Side-chain substitutions in a minibinder against a putative phosphoglycerate mutase

The starting design was an 83-residue minibinder that set two helices and the loop between them against a putative phosphoglycerate mutase from Micrococcales. All structures and binding effects described here were predicted by a model, and none is an experimental result.

Target sequence, possibly one domain of the protein: MTSLVLLRHARTDYNDEGRLQGSLDVPLGEDGIAQAADVAARVVGEYGTALTVASSPLQRATGTADALAALAGTATRVDARFTQRPYGVWEGHTWHEVRESWPLEYVQRHEGLDPAIPGWGRSDDVADRVAAGLRDAAADAARTGAGTVVIVSHGSAIMLGVARLLGLPLTPSRLGYLPHGAWNEVRWHGGDDWRLRRYCAGA

Starting binder: MSEEETFEFLLSAAKKFVIELLDGYDGPDDDEEVEELIRKFVLNNAEMLAEEFGDVLPDEKKEEIIEEVIEYYKKVKEERKGQ

Predicted starting complex, target first:
Amino acid sequence: MTSLVLLRHARTDYNDEGRLQGSLDVPLGEDGIAQAADVAARVVGEYGTALTVASSPLQRATGTADALAALAGTATRVDARFTQRPYGVWEGHTWHEVRESWPLEYVQRHEGLDPAIPGWGRSDDVADRVAAGLRDAAADAARTGAGTVVIVSHGSAIMLGVARLLGLPLTPSRLGYLPHGAWNEVRWHGGDDWRLRRYCAGA
Amino acid sequence: MSEEETFEFLLSAAKKFVIELLDGYDGPDDDEEVEELIRKFVLNNAEMLAEEFGDVLPDEKKEEIIEEVIEYYKKVKEERKGQ
């Protein structure tokens, strides 16, 4: 039985400005750096220091992961499969700008479809790669005897990956949204047996 | 989505979350804990709808969803005890 802790990265300035990030490599803001330290303390308080830490390659995720890894006395392993959904040409825009510039695609997004915009990461593709990374992380932990793996990732990536692991529809998401610095815990009981252990801890 | 559509979407999602909690949640599951999880789910997903989709709900509508979903949780839990 292996526990995966899926932790949403701490805040960035784009979060405060209401701007879409996606694959943009926006760093943690000053408040986000403080949040990452607080979250690291909470994760260690809950799970102890015998952790492995994996992360999205984006610096808002690695910045969050590195605070935890330092406190746990380990190093962050970067895995590109945990990166955020690319938002393509919407990246850097506010929702007001998206609605004005891509009104039909905005409606597609609301209907649960992948909007027909350049560079958009399809939900199935994101779910597949994140779930594959999660399955590999669990298998590695079981092989090495590591009890808990913490994976620092992003809102859409965590939501889609966990839905795929649990066999849930990708739209509408039934596990929903994590606040920054909160985590879900899923447990692997072998084979295809994945279960939600904690929802929205640490917030 | 319109405010009404956003309300119905979130209400439906929160009811499905209740079913997942009753079916396979391994965490603390007394009524007070589950009602807090329902509140977290609704508030967090209202924020996600605003952040990821641009759909905003007023606070009083979020509270209305929470109350309705808590009632739904209690109803389903009681029905399952009778089975």
């Amino acid at each position: 039985m292996t526990s995966l802790v899926l932790l949403r990265h701490a805040r960035t300035d784009y979060n405060d400005e209401g701007r879409l990030q996606g694959s943009l490599d926006v760093p943690l803001g000053e408040d986000g750096i403080a949040q990452a330290a607080d979250v690291a303390a909470r994760v260690v308080g809950e799970y102890g220091t015998a952790l492995t830490v994996a992360s999205s390659p984006l610096q808002r995720a690695t910045g969050t992961a590195d605070a935890l890894a330092a406190l746990a006395g380990t190093a962050t392993r970067v895995d590109a499969r945990f990166t955020q959904r690319p938002y393509g040409v919407w990246e850097g825009h506010t929702w007001h700008e998206v609605r004005e510039s891509w009104p039909l695609e905005y409606v597609q997004r609301h209907e649960g479809l992948d909007p027909a915009i350049p560079g958009w990461g399809r939900s199935d593709d994101v779910a597949d790669r994140v779930a594959a990374g999660l399955r590999d992380a669990a298998a590695d932990a079981a092989r090495t005897g590591a009890g808990t793996v913490v994976i620092v990732s992003h809102g859409s990536a965590i939501m889609l990956g966990v839905a795929r692991l649990l066999g849930l529809p990708l739209t509408p998401s039934r596990l929903g949204y994590l606040p920054h610095g909160a985590w879900n815990e899923v447990r692997w009981h072998g084979g295809d047996d994945w279960r939600l252990r904690r929802y929205c801890a640490g917030a | 989505m319109s405010e009404e559509e956003t309300f119905e979407f979130l209400l439906s999602a929160a009811k499905k979350f209740v079913i997942e909690l009753l079916d396979g949640y391994d965490g603390p599951d007394d009524d007070e804990e589950v009602e807090e999880l329902i509140r977290k789910f609704v508030l967090n997903n209202a924020e996600m709808l605003a952040e990821e989709f641009g759909d905003v709900l007023p606070d009083e509508k979020k509270e209305e969803i929470i109350e309705e979903v808590i009632e739904y949780y209690k109803k389903v839990k009681e029905e399952r005890k009778g089975q």

The binder's first helix lay against target Leu168, Arg174 and Tyr199, and the following loop ran along the target strand from Arg195 to Arg197. The second helix crossed the target loop around Tyr177 and reached Tyr106, Arg109 and His110. This design was the first baseline, and any variant that beat the baseline replaced it.

Lys40Tyr + Glu52Phe sent computed binding far down. In the second helix, Lys40 had hydrogen bonded to the backbone of target Cys200, and Glu52 to target Tyr87. Trading these polar contacts for bulky rings may have been the cost, but the variant could not be placed reliably, and neither substitution was tested alone.

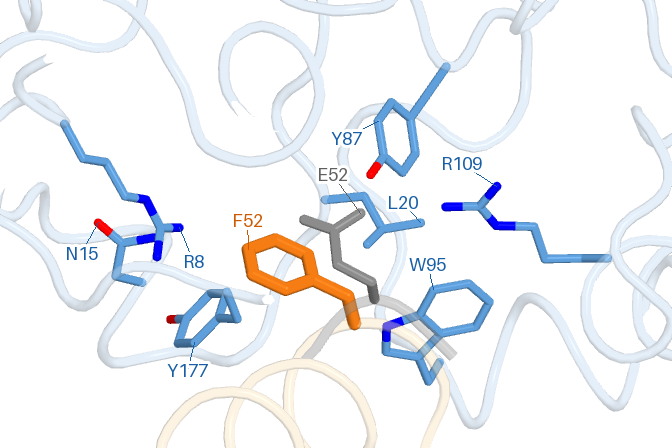
Glu52Phe overlaid on the baseline pose, with the old side chain gray, the new one orange and target residues, including Tyr87 and Trp95, blue. Here and below, any dashes link polar atoms that lie close in one sampled model; only those that persist from model to model count as bonds in the text.

Asn44Trp + Asn45Val also underperformed badly in silico. These second-helix asparagines had rested on target Pro179 and Gly176, respectively, and their replacements left the binding pose uncertain. A large indole and a beta-branched valine plausibly fitted poorly where the helix ran close to the target loop.

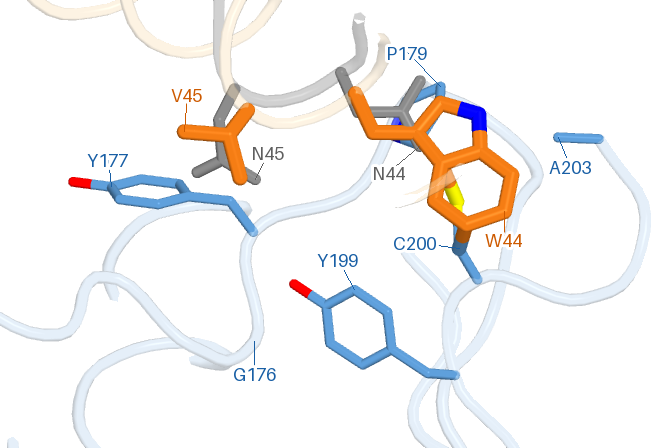
Asn44Trp + Asn45Val beside target Gly176, Tyr177 and Pro179.

With Phe17Leu + Gly24Asn, the modelled interaction got much stronger, and this became the baseline. At the end of the first helix, Gly24 had only grazed the target, whereas Asn24 made a backbone-to-backbone hydrogen bond with target Leu196. Nearby, binder Asp26 gained a salt bridge to target Arg187. Leu17 gave up the phenylalanine's packing on target Tyr199 and just brushed Leu175. Better pairing with the strand seems the likelier source of the gain, though the substitutions were not separated.

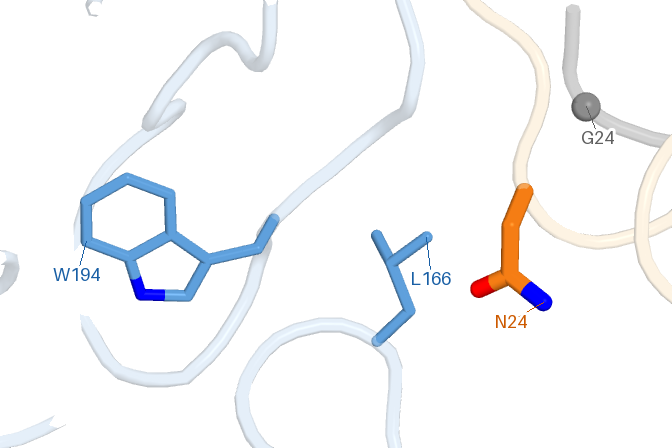
Gly24Asn with target Leu166 and Trp194.

Computed binding went down with Asp55Gln. This residue, in the loop after the second helix, hydrogen bonded to target His110 in both forms, while binder Phe41 lost its packing on target Arg174. The carboxylate may have been the better partner for histidine, but the local contacts gave no clear explanation.

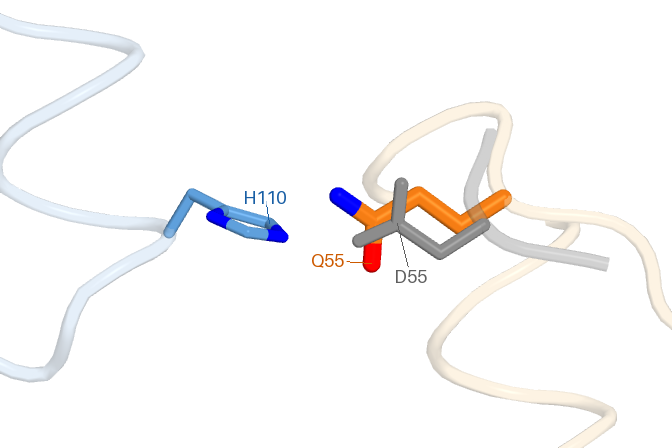
Asp55Gln next to target His110.

Asp26Met made the modelled interaction far weaker. From the loop between the helices, Asp26 had formed a salt bridge with target Arg187 and a hydrogen bond with His189. Methionine kept the backbone bond to target Leu196 and lay against Arg187, His189, Arg195 and Arg197. Nonpolar packing was apparently a poor exchange for a negative charge among these arginines.

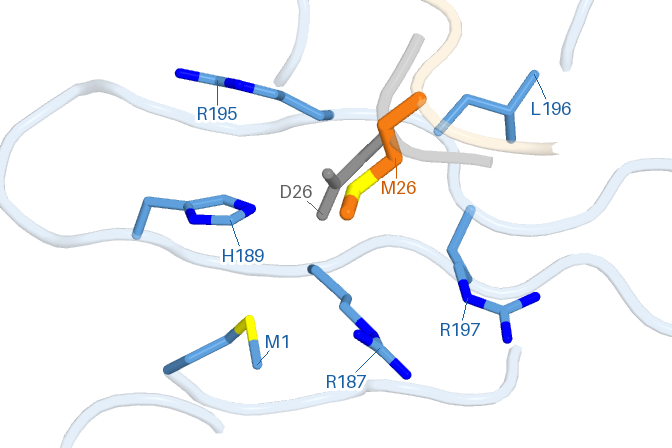
Asp26Met among target Arg187, His189, Arg195 and Arg197.

Asp26Trp likewise underperformed in silico by a wide margin. Tryptophan touched the same target residues as methionine and lacked the same salt bridge and side-chain hydrogen bond. Binder Phe41 also came off target Leu175, and binder Glu52 lost a backbone hydrogen bond to target Tyr106. More surface did not seem to make up for the missing carboxylate.

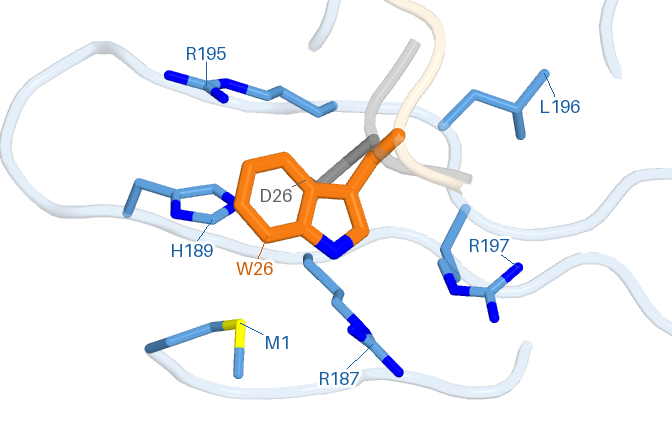
Asp26Trp with target Arg187, His189, Arg195 and Arg197.

For Asp26Pro, computed binding dropped steeply, and no dependable pose emerged. Proline removes the charge that had paired with target Arg187. It also restricts the backbone and has no amide hydrogen, so it may have disturbed the pairing with target Leu196 as well.

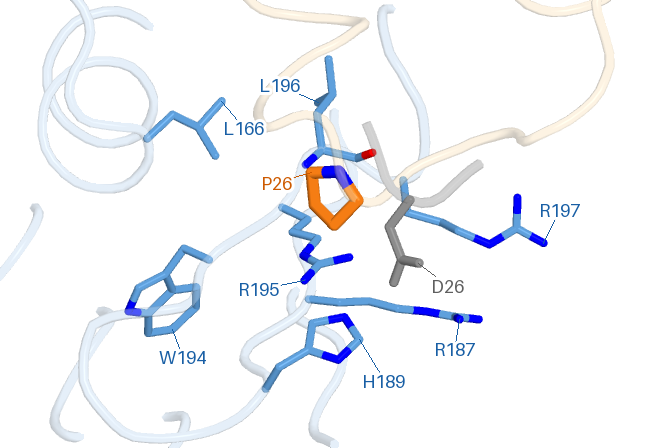
Asp26Pro overlaid on the baseline pose near target Arg187, His189 and Leu196.

Leu17Tyr + Phe53Tyr weakened the modelled interaction. Tyr17 packed against target Arg174 and Leu175, where leucine had made little contact. Tyr53, at the end of the second helix, kept the ring's packing and added hydrogen bonds to target Arg109 and, through the backbone, Tyr106. Binder Glu52 lost its own bond to Tyr106, but the contacts mostly looked richer and did not account for the decline.

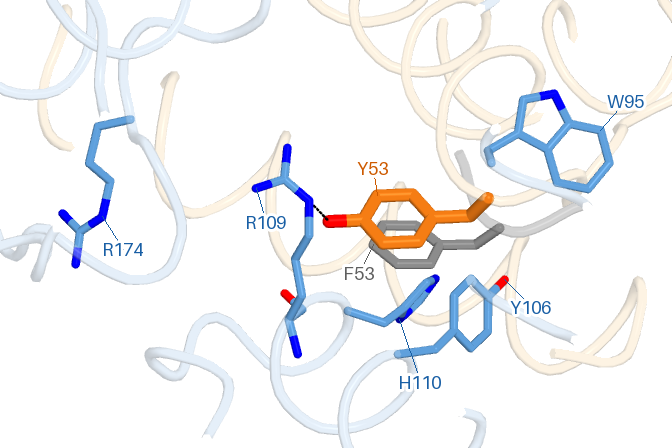
Phe53Tyr beside target Tyr106, Arg109 and His110.

Leu17Phe + Glu20Ala + Gly27Asn outperformed the baseline in silico, and all three substitutions were carried forward. The restored Phe17 again lay on target Tyr199, Ala20 kept the glutamate's contact with target Leu168, and Asn27 in the loop found no lasting partner. Binder Asn24 and Tyr25 gained packing on target Leu166 and Arg197, respectively, although Asp26 lost its bond to target His189. The aromatic contact and a small nonpolar residue beside a leucine could both have helped, but the credit cannot be divided.

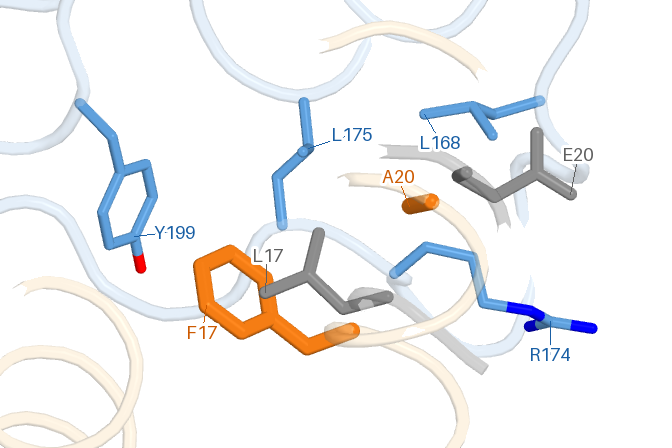
Leu17Phe + Glu20Ala facing target Leu168, Arg174, Leu175 and Tyr199.

Tyr25Phe left computed binding about level, so the baseline stood. Either ring at this loop position packed against target Leu196 and Arg197, which suggests that the hydroxyl contributed little.

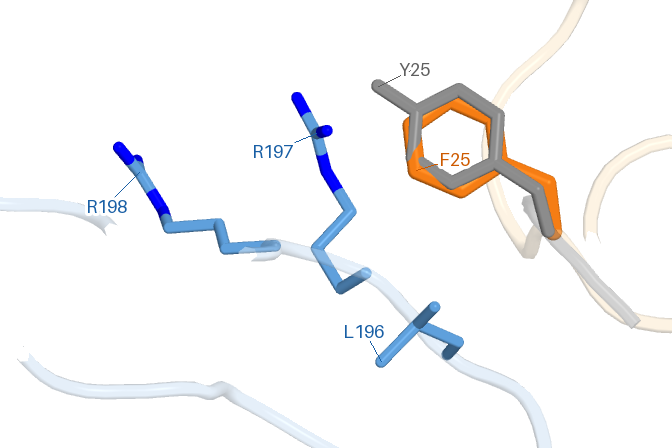
Tyr25Phe alongside target Leu196, Arg197 and Arg198.

The modelled interaction was essentially unchanged by Met48Tyr + Phe53Tyr, and the pair was not kept. In the second helix, residue 48 still rested on target Tyr177, and residue 53 on target Tyr106 and His110. Both sites appeared to accommodate tyrosine, though opposing effects could have cancelled.

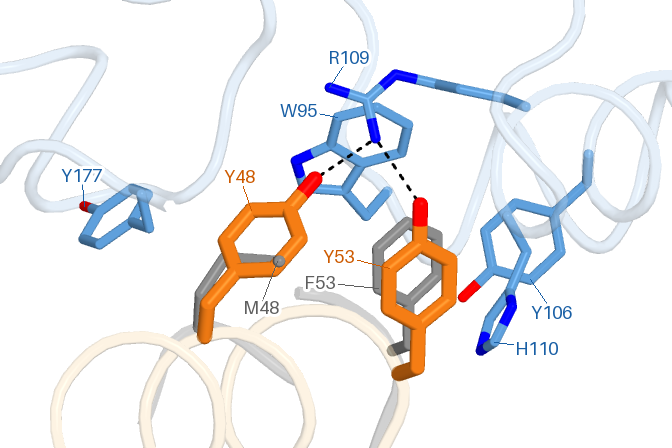
Met48Tyr + Phe53Tyr with target Tyr106, His110 and Tyr177.

Lys16Ser + Phe17Leu brought computed binding down. Serine removed a positive charge from beside target Arg174 while still touching it, which would ordinarily be favorable. Leucine, however, again gave up target Tyr199 and only skimmed Arg174 and Leu175. The lost ring is a plausible cause if Gly24Asn had masked that cost earlier, but a contribution from serine cannot be excluded.

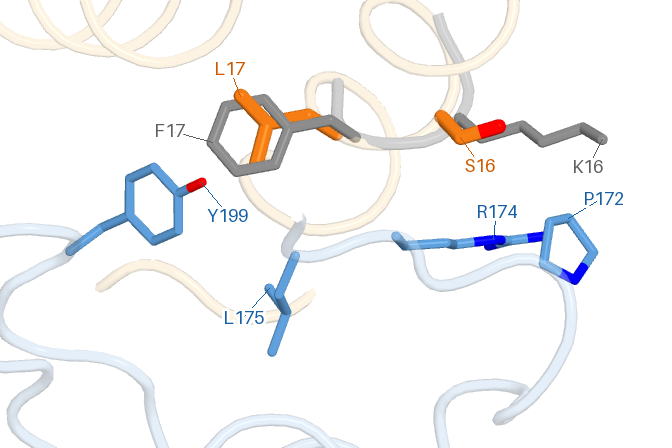
Lys16Ser + Phe17Leu near target Arg174, Leu175 and Tyr199.

Asp26Glu strengthened the modelled interaction and entered the baseline. Glutamate did not retain the salt bridge to target Arg187, but it hydrogen bonded to His189, packed against Arg195 as well as Arg197, and kept the backbone bond to Leu196. Binder Tyr25 also gained a hydrogen bond to target Arg197. The extra methylene probably improved the reach while preserving a negative charge in this basic patch.

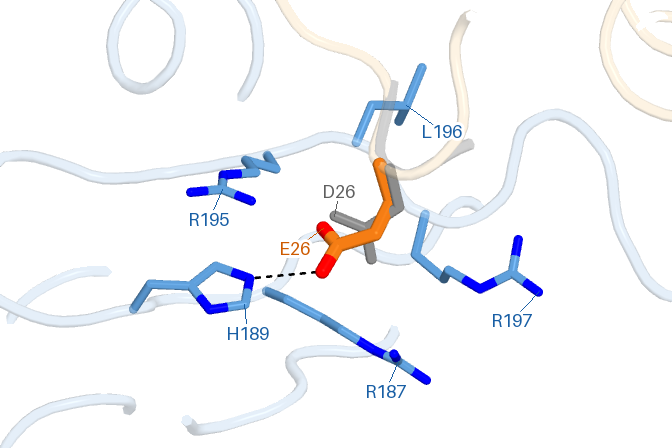
Asp26Glu among target Arg187, His189, Arg195 and Arg197.

Phe17Tyr + Glu26Lys + Glu33Met heavily underperformed in silico and had no trustworthy placement on the target. In the baseline, Phe17 had touched target Tyr199, Glu26 had bonded to target His189, and Glu33 in the second helix had formed a salt bridge with target Arg197. Reversing one charge and removing another beside the arginines was a likely cause, although Tyr17 may have contributed.

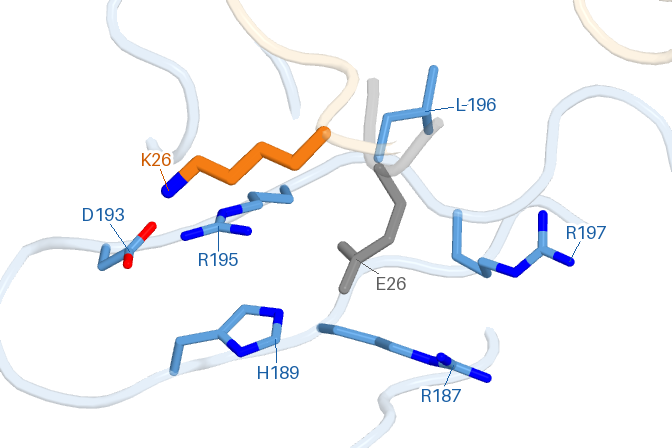
Glu26Lys overlaid on the baseline pose near target Arg187, His189, Arg195 and Arg197.

With Lys40Thr + Glu52Gln, computed binding held roughly steady, and the baseline was retained. Thr40 stayed against target Tyr199 and Cys200 without the lysine's hydrogen bond, and Gln52 lay on target Trp95 as glutamate had. Neither charge seemed essential, so the earlier loss with aromatics here may have reflected bulk, albeit on a different baseline.

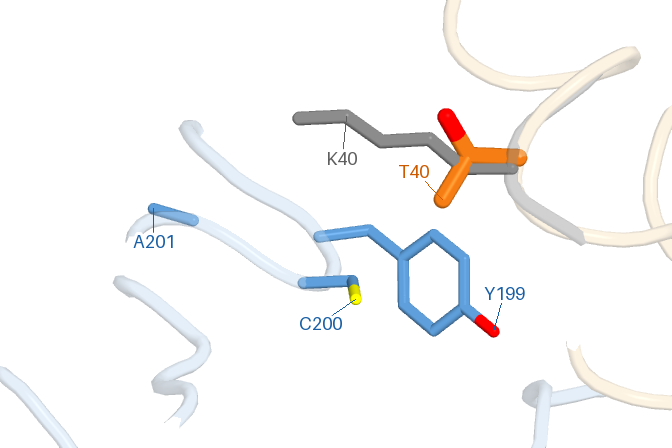
Lys40Thr beside target Tyr199, Cys200 and Ala201.

The best design overall was the one produced by Asp26Glu. It differed from the start by Glu20Ala + Gly24Asn + Asp26Glu + Gly27Asn, far outperformed it in silico, and had a confidently predicted interface.

Final binder: MSEEETFEFLLSAAKKFVIALLDNYENPDDDEEVEELIRKFVLNNAEMLAEEFGDVLPDEKKEEIIEEVIEYYKKVKEERKGQ

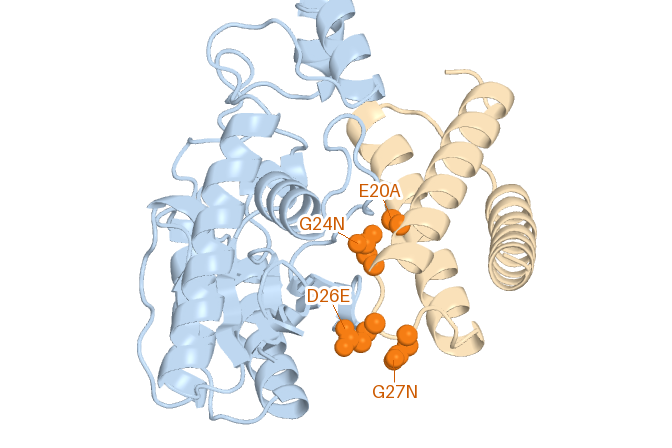
The final complex, with the target pale blue, the binder pale orange and side chains that differ from the start as orange spheres.

For this target, the predictions favored a binder that paired its backbone with target Leu196 through positions 24 and 26 and presented acidic side chains to the surrounding basic patch. Binder position 26 gave the clearest evidence: glutamate beat aspartate, while methionine, tryptophan and proline did far worse. Around it, the best design had Asn24, an aromatic ring at 25, and Glu33 paired with target Arg197. At the other end of the interface, aspartate was preferred to glutamine at binder position 55, facing target His110.

Less firmly, because the substitutions came in groups, the predictions favored binder Phe17 on target Tyr199, Ala20 on target Leu168, and compact polar residues at binder positions 44 and 45. Tyrosines at 48 and 53 were tolerated together, as were neutral polar residues at 40 and 52. The combinations to avoid were large rings at 40 and 52, tryptophan and valine at 44 and 45, and those that stripped negative charge from the face meeting the target's arginine-rich strands.